# Shaping a minibinder against a polyketide cyclase

The target was a polyketide cyclase from Pseudomonadota, possibly a single domain of the protein. Its site combined hydrophobic residues on strands with loops and helices carrying acidic side chains, arginines and tryptophans.

Target sequence: MLPARTFSITIARDWRALYEAIWQPEFFPRWASGLAESDLRREGEYWLADGPEGPIRIRFTPHNDYGVMDHHVDLGEGADVHVPLRIVENGAGAEVMLTMFRQPGMDDERFAADIRWINRDLKALKNLIERGGGLDIGA

Starting minibinder, 75 residues: MAFRYFFLKNSLERAIETLKKEDDPEIVLETLRRHFKLFKDEKLVEELVEAWKNDRDEFEERALKAFDEKFDAMQ

Predicted complex (target, then binder):
């Protein structure tokens, strides 16, 4: 078992509408730092992102009715990092929740840096959705 | 993505260990370009290659420091 931290943000948008707007892999680069649209490519049922040591495979969750948009980052040689990402109803709005499992070798400095980055990404998503109401958010 | 700093920093550290044993400056240049791609700073990469030519231990210290400085500047 690994230590876990869950981060959340409230977004002023109906949770089902939000899920439909952001669940697709093509949307992630618009808010999830470290991904550029030009670098995320489909390969069958997997997606590839350019990593400094070669392509990184990412498996995204298929469309569902439960607000689940988890992804798995495959680092090669059987190493797999699960990133839970869920949207739930919060009254008239939505709560977006991301869980980070502290990986072996992740010292306090690395952990703190990625916490700041996760919170920045969640805020970027909130701003994109709440300020960009009429933007092309879908595919 | 979650784990952005963790993955990138660990990846750079592994690469540095390999580059300290490398003899071909074109391989060093290409490797550093990949690891510093996020920062879009070719001048920094060229400076790190020169540091690598001069002193492998100084190169290691400079590369790790530059990565952290550039990463912090992005936040």
């Amino acid at each position: 078992m690994l230590p876990a931290r869950t981060f959340s943000i409230t977004i002023a948008r109906d949770w089902r509408a939000l899920y439909e707007a952001i669940w697709q892999p093509e949307f992630f680069p618009r808010w999830a730092s470290g991904l550029a649209e030009s670098d995320l490519r489909r390969e069958g049922e997997y997606w590839l992102a350019d990593g400094p040591e070669g392509p990184i495979r990412i498996r995204f969750t298929p469309h569902n009715d439960y607000g689940v948009m988890d992804h798995h980052v495959d680092l090669g040689e059987g190493a797999d990092v699960h990133v839970p990402l869920r949207i739930v109803e919060n009254g008239a709005g939505a709560e977006v929740m991301l869980t980070m499992f502290r990986q072996p070798g992740m010292d306090d400095e690395r952990f703190a840096a990625d916490i700041r980055w996760i919170n920045r990404d969640l805020k970027a998503l909130k701003n994109l959705i709440e300020r960009g109401g009429g933007l092309d958010i879908g595919a | 993505m979650a784990f952005r700093y963790f993955f990138l920093k660990n990846s750079l550290e592994r690469a540095i260990e390999t580059l300290k044993k490398e003899d071909d400056p074109e391989i060093v240049l290409e490797t550093l370009r990949r690891h510093f791609k996020l920062f879009k700073d070719e001048k920094l990469v060229e400076e790190l290659v020169e540091a690598w030519k001069n002193d492998r231990d100084e190169f290691e210290e400079r590369a790790l420091k530059a990565f952290d400085e550039k990463f912090d500047a992005m936040q």

All structures and outcomes here came from comparing computer predictions, with nothing measured. Each mutant was judged against the parent, meaning the best design up to that point.

## The binder's helices and the edges of the site

My read on K37Y was that it probably made no real difference to predicted affinity. On the binder's helix 2, K37 had formed salt bridges with target D39 and D50, whereas the tyrosine rested against target E37. Those salt bridges seemed replaceable, and the starting design remained the parent.

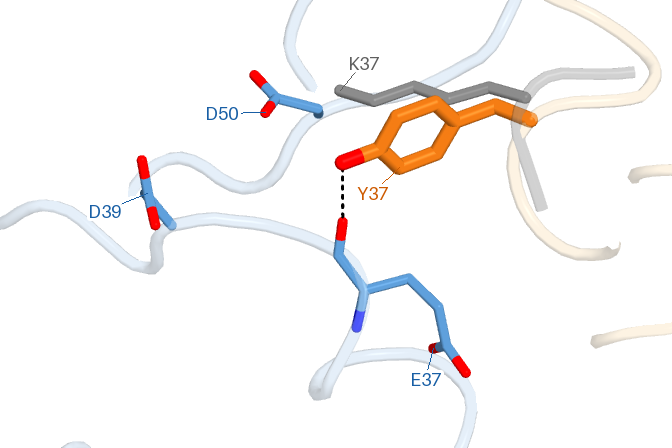
K37Y near target E37, D39 and D50, with the old side chain gray, the new one orange and target residues blue. Each close-up shows one of several predicted models, with close polar atoms joined by dashes; the discussion ignores those that don't recur across predictions.

The combination L8I, S11T and R34Y made the predicted hold on the target far looser. Binder L8 and R34 had flanked target P52, with R34 hydrogen-bonding to its backbone, while binder S11 hydrogen-bonded to target E53. The mutant could not be placed reliably. Tyrosine may have fitted poorly, or the β-branched isoleucine and threonine may have strained helix 1, but the effects could not be separated.

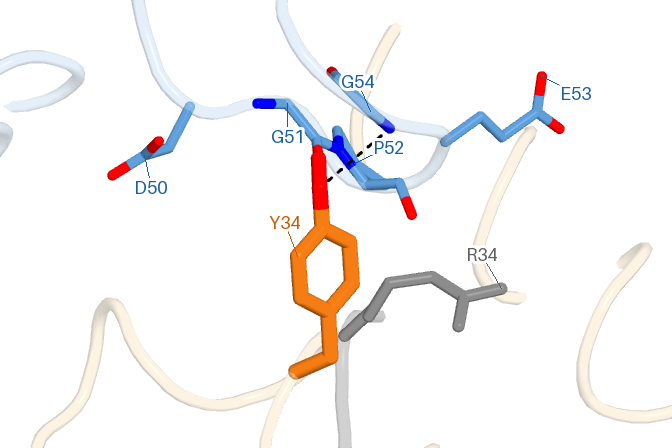
R34Y beside target residues D50 through G54.

Modelling K9Q, N10D and M74Q together indicated impaired binding. Binder Q9 replaced a like-charge approach to target R110 with a hydrogen bond, and Q74 reached target R120 while keeping W117. However, D10 lost the asparagine's hydrogen bond to R110, and binder M1 lost target L35, V73 and D121. These losses may have outweighed the gains.

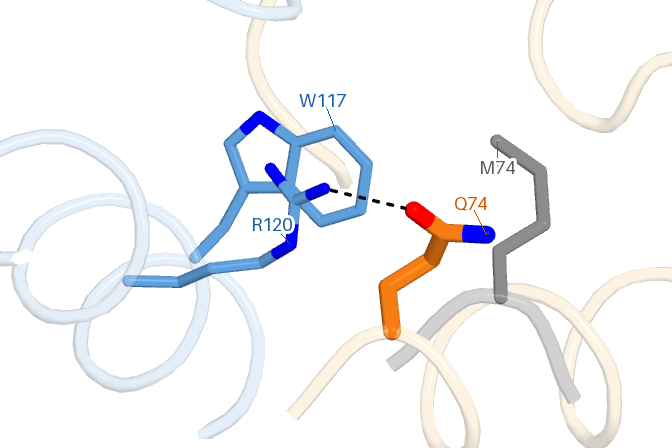
M74Q with target W117 and R120.

## Helix 1 and the target surface around M106

With F6R introduced, predicted affinity fell. Binder F6 had lain against target Q103, G105, M106 and R110, its backbone hydrogen-bonded to D114. No dependable arrangement emerged for the mutant, but exchanging an aromatic ring for a positive charge beside R110 plausibly cost packing and added repulsion.

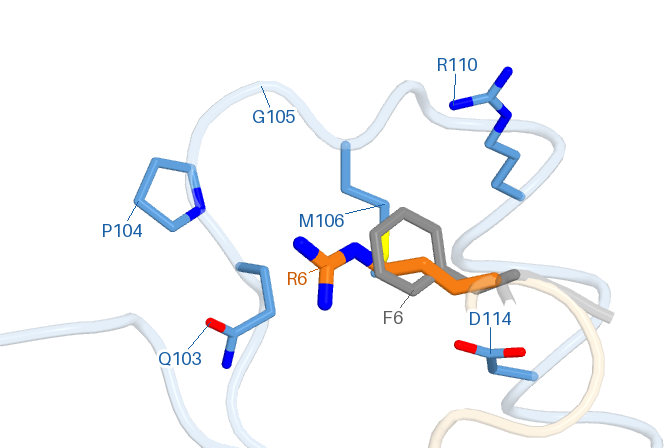
F6R among target Q103, M106, R110 and D114.

When F6Y and R34K were applied, computed binding stayed about flat. In a shifted pose, binder Y6 kept most of the ring's contacts and added a hydrogen bond to the backbone of target P104. Binder K34 only grazed target P52, without the arginine's hydrogen bond. Tyrosine appeared tolerable, although a gain and a loss might have cancelled.

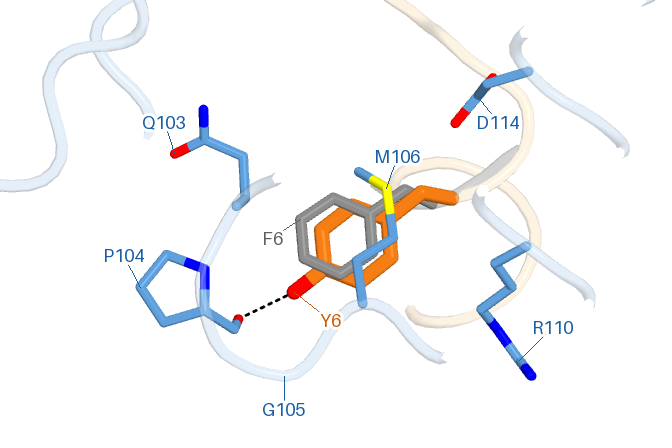
F6Y with target Q103, P104, M106 and R110.

Once the binder acquired Y5F, E13D and F71D, the complex was predicted to be far less stable. Binder Y5 had contacted target R110 and A113, E13 had paired with R110, and F71 had leaned on W117. The mutant had no trustworthy placement. Aspartate offers little surface to a tryptophan and has less reach than glutamate, so either aspartate could have hurt, as could losing the tyrosine hydroxyl.

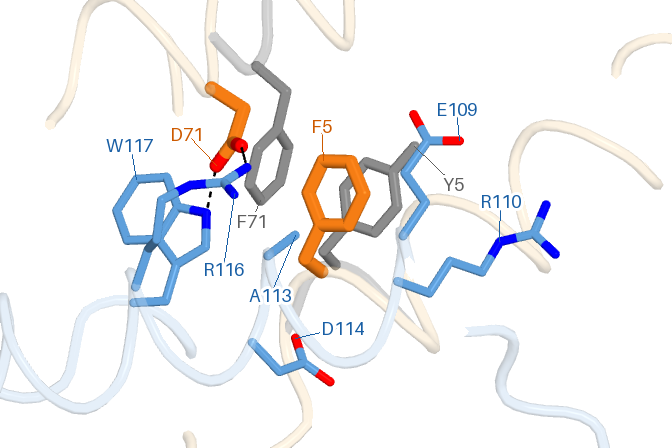
Y5F and F71D near target R110, A113, D114 and W117.

I read the prediction for F6Q, N10D and F71W as a probable loss in affinity. The binder moved, with D10 forming a salt bridge to target R110 and W71 touching target S33 and W117. Binder Q6 kept target M106 and R110 but lost Q103 and G105. This fitted a preference for a ring at position 6, without isolating it.

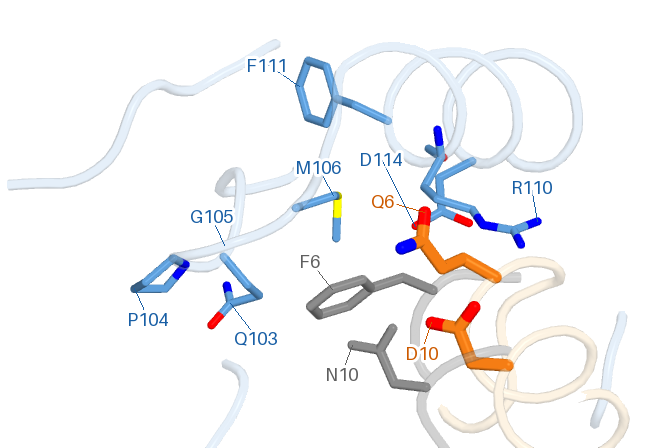
F6Q and N10D near target Q103, M106, R110 and D114.

## The N-terminal loop

The substitution R4Q made the modelled hold tighter. Binder R4 had hydrogen-bonded to target S33 and contacted G34, W117 and D114, whereas Q4 simply lay against D114. The pose changed, and binder M1 left target L35 and V73 for W31, A32 and L98. Removing a long, charged side chain may have let the loop settle more favorably, even though position 4 itself lost contacts. This mutant became the parent.

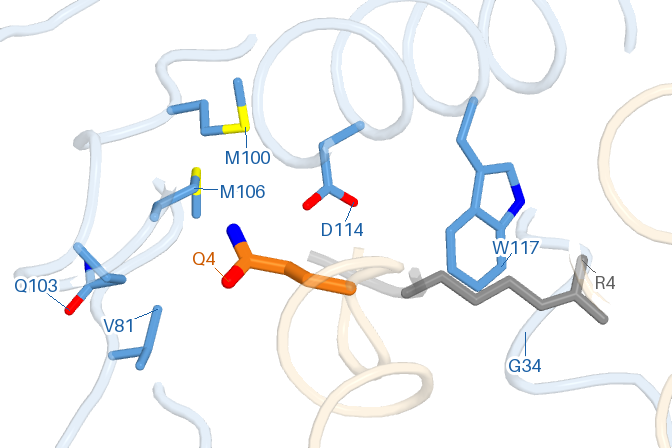
R4Q with target G34, D114 and W117.

For M1F, the model returned essentially unaltered binding. Phenylalanine met the same target residues as methionine: W31, A32, L98 and D121. Either hydrophobic side chain apparently suited this pocket, and the parent kept M1.

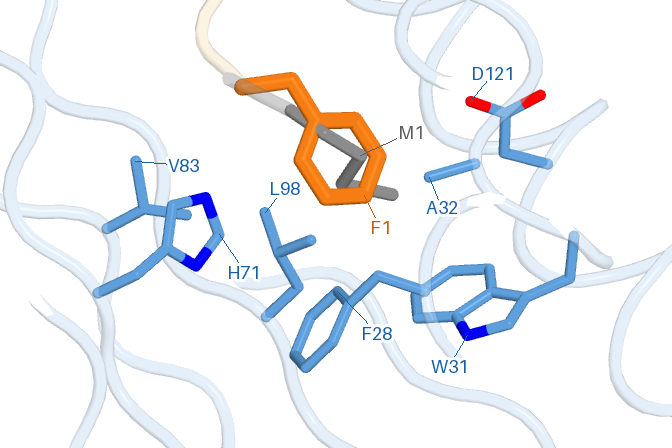
M1F among target W31, A32, L98 and D121.

With F3M, F7Y and E13Q in place, computed affinity dropped. Binder F3 had covered target G34, L35, A49, G51 and I56, but methionine retained only I56. Binder Y7 kept target L75 while trading V81 and Q103 for P52 and I56, and Q13 reduced a salt bridge with target R110 to a hydrogen bond. Reduced packing and lost charge pairing were both plausible causes.

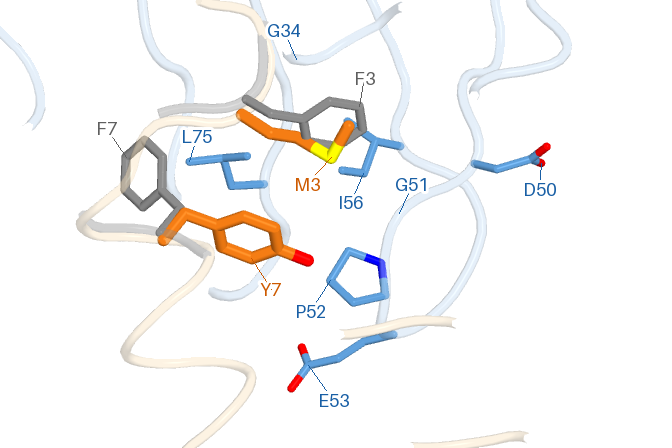
F3M and F7Y near target G34, P52, I56 and L75.

## Along the target helix bearing R110 and W117

Applying D68G and Q75L sent predicted binding up. Glycine removed a negative charge near target E109. At the binder's C-terminus, Q75 had only brushed target R120, whereas leucine nestled against R116, W117 and R120, where an indole ring and arginine methylenes offer nonpolar surface. The pose also shifted, returning binder M1 to target L35. Either substitution could have helped, and both entered the new parent alongside R4Q.

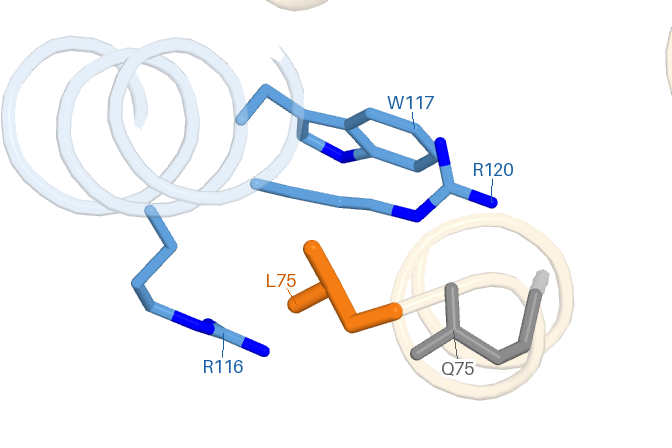
Q75L with target R116, W117 and R120, the old binder overlaid on the new pose.

Given K9F, the complex was expected to be less stable. In this parent, binder K9 formed a salt bridge with target E109 despite lying near R110. Phenylalanine still touched R110 but could not pair with E109, and the binder repositioned. The salt bridge may have been worth more than relief from repulsion.

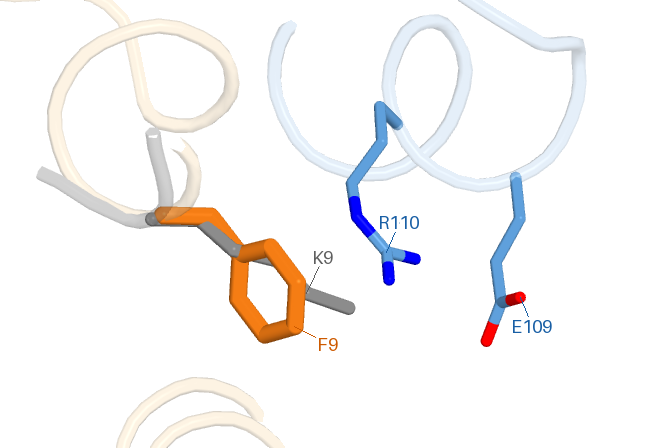
K9F beside target E109 and R110.

My reading of F6R, R14K and L75W was a probable large loss in predicted affinity. Binder F6 had sat against target L75, Q103, M106 and R110, and binder R14 had paired with target E53 and E77. The binder's own L75 had occupied the W117 patch. The mutant's position was unresolved. F6R had already hurt alone, but the other substitutions may have contributed.

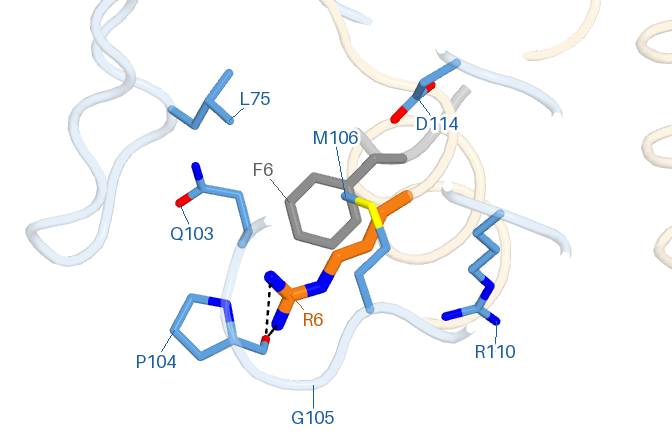
F6R near target L75, Q103, M106 and R110.

## The binder's termini and their neighbors

Under M1K and F6V, the computed hold became far looser. Binder M1 had touched target L35, and F6 had covered the M106 patch. No credible complex was available to explain the result. Lysine brought charge to a hydrophobic contact, while valine is smaller than phenylalanine and less suited to helices, so both were suspects.

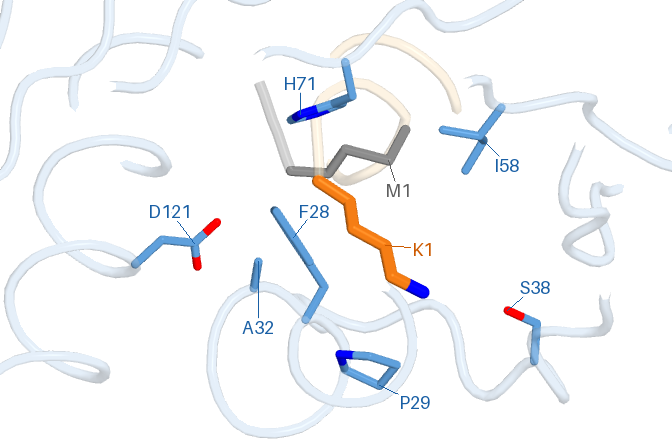
M1K among target F28, A32, I58 and D121.

The model indicated impaired binding for F3I with K9E. Binder F3, which in this parent contacted target V81, V83, M100, F101, Q103 and M106, gave way to an isoleucine touching only I56 in a shifted pose. Binder E9 formed a salt bridge with target R110 in place of the lysine's with E109. That exchange apparently did not compensate for the lost aromatic packing.

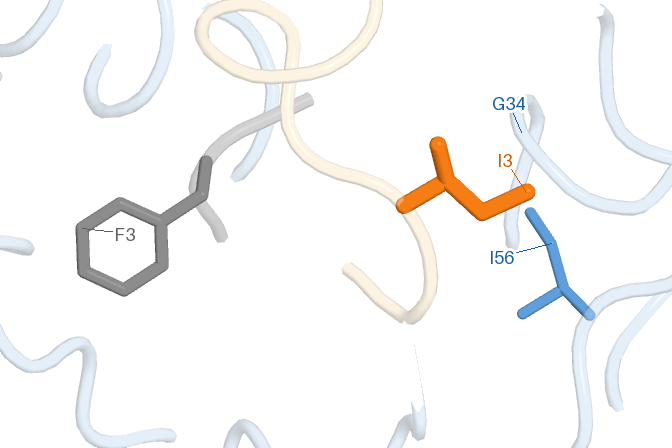
F3I with target G34 and I56, the old binder overlaid on the new pose.

When the binder acquired M1F, G68D and M74S, the predicted complex became more stable. Binder F1 occupied the pocket of target W31, A32, L98 and D121, while A2 moved onto target L35 and I58, and F3 toward G34. Binder D68 restored the like charge near target E109, and S74 gave up methionine's contact with W117. M1F alone had been neutral in an earlier parent, so the gain may have depended on the combination and its altered pose. These substitutions were kept.

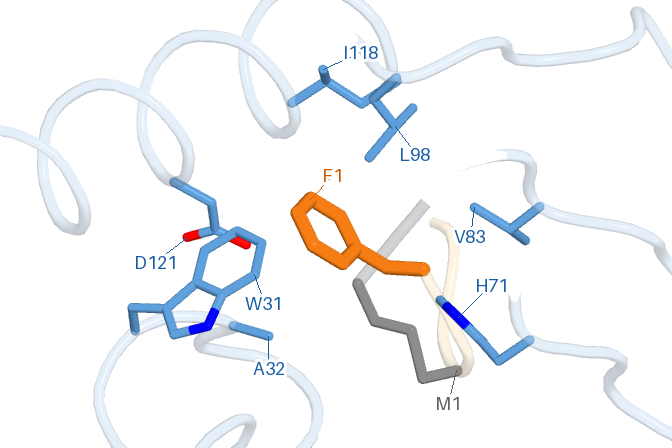
M1F surrounded by target W31, A32, V83, L98 and D121.

## The whole interface

That mutant was the best design overall, with far better predicted binding than the start. It carried M1F, R4Q, M74S and Q75L, position 68 having returned to aspartate.

Final sequence: FAFQYFFLKNSLERAIETLKKEDDPEIVLETLRRHFKLFKDEKLVEELVEAWKNDRDEFEERALKAFDEKFDASL

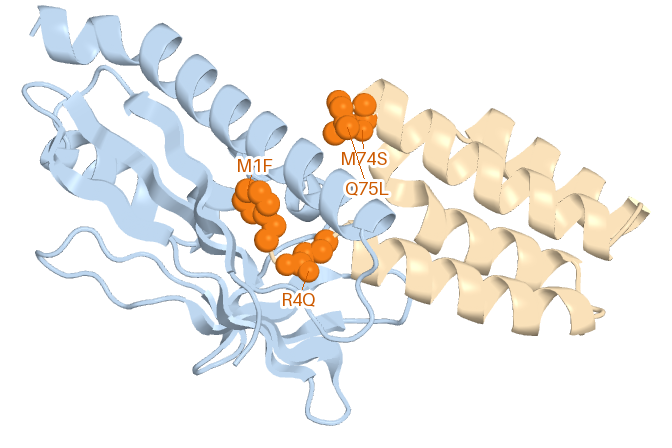
The final complex, with the target pale blue, the binder pale orange and side chains differing from the start as orange spheres.

The predictions favored a largely hydrophobic binder N-terminus: phenylalanine or methionine at position 1 for target W31 and L98, phenylalanine at 3 near L35 and I56, and glutamine over arginine at 4. Position 6 did best with an aromatic ring against target M106. Around target W117, the preferred design used binder F71 and L75, although neither was tested alone. It also retained binder L8 and R34 at target P52, binder S11 and R14 at E53, and binder N10 and E13 at R110.

The predictions disfavored arginine at binder position 6 and phenylalanine at 9. With less certainty, because the evidence came from combined substitutions, they also argued against charge at 1 or 71 and against giving up the rings at 3 and 6.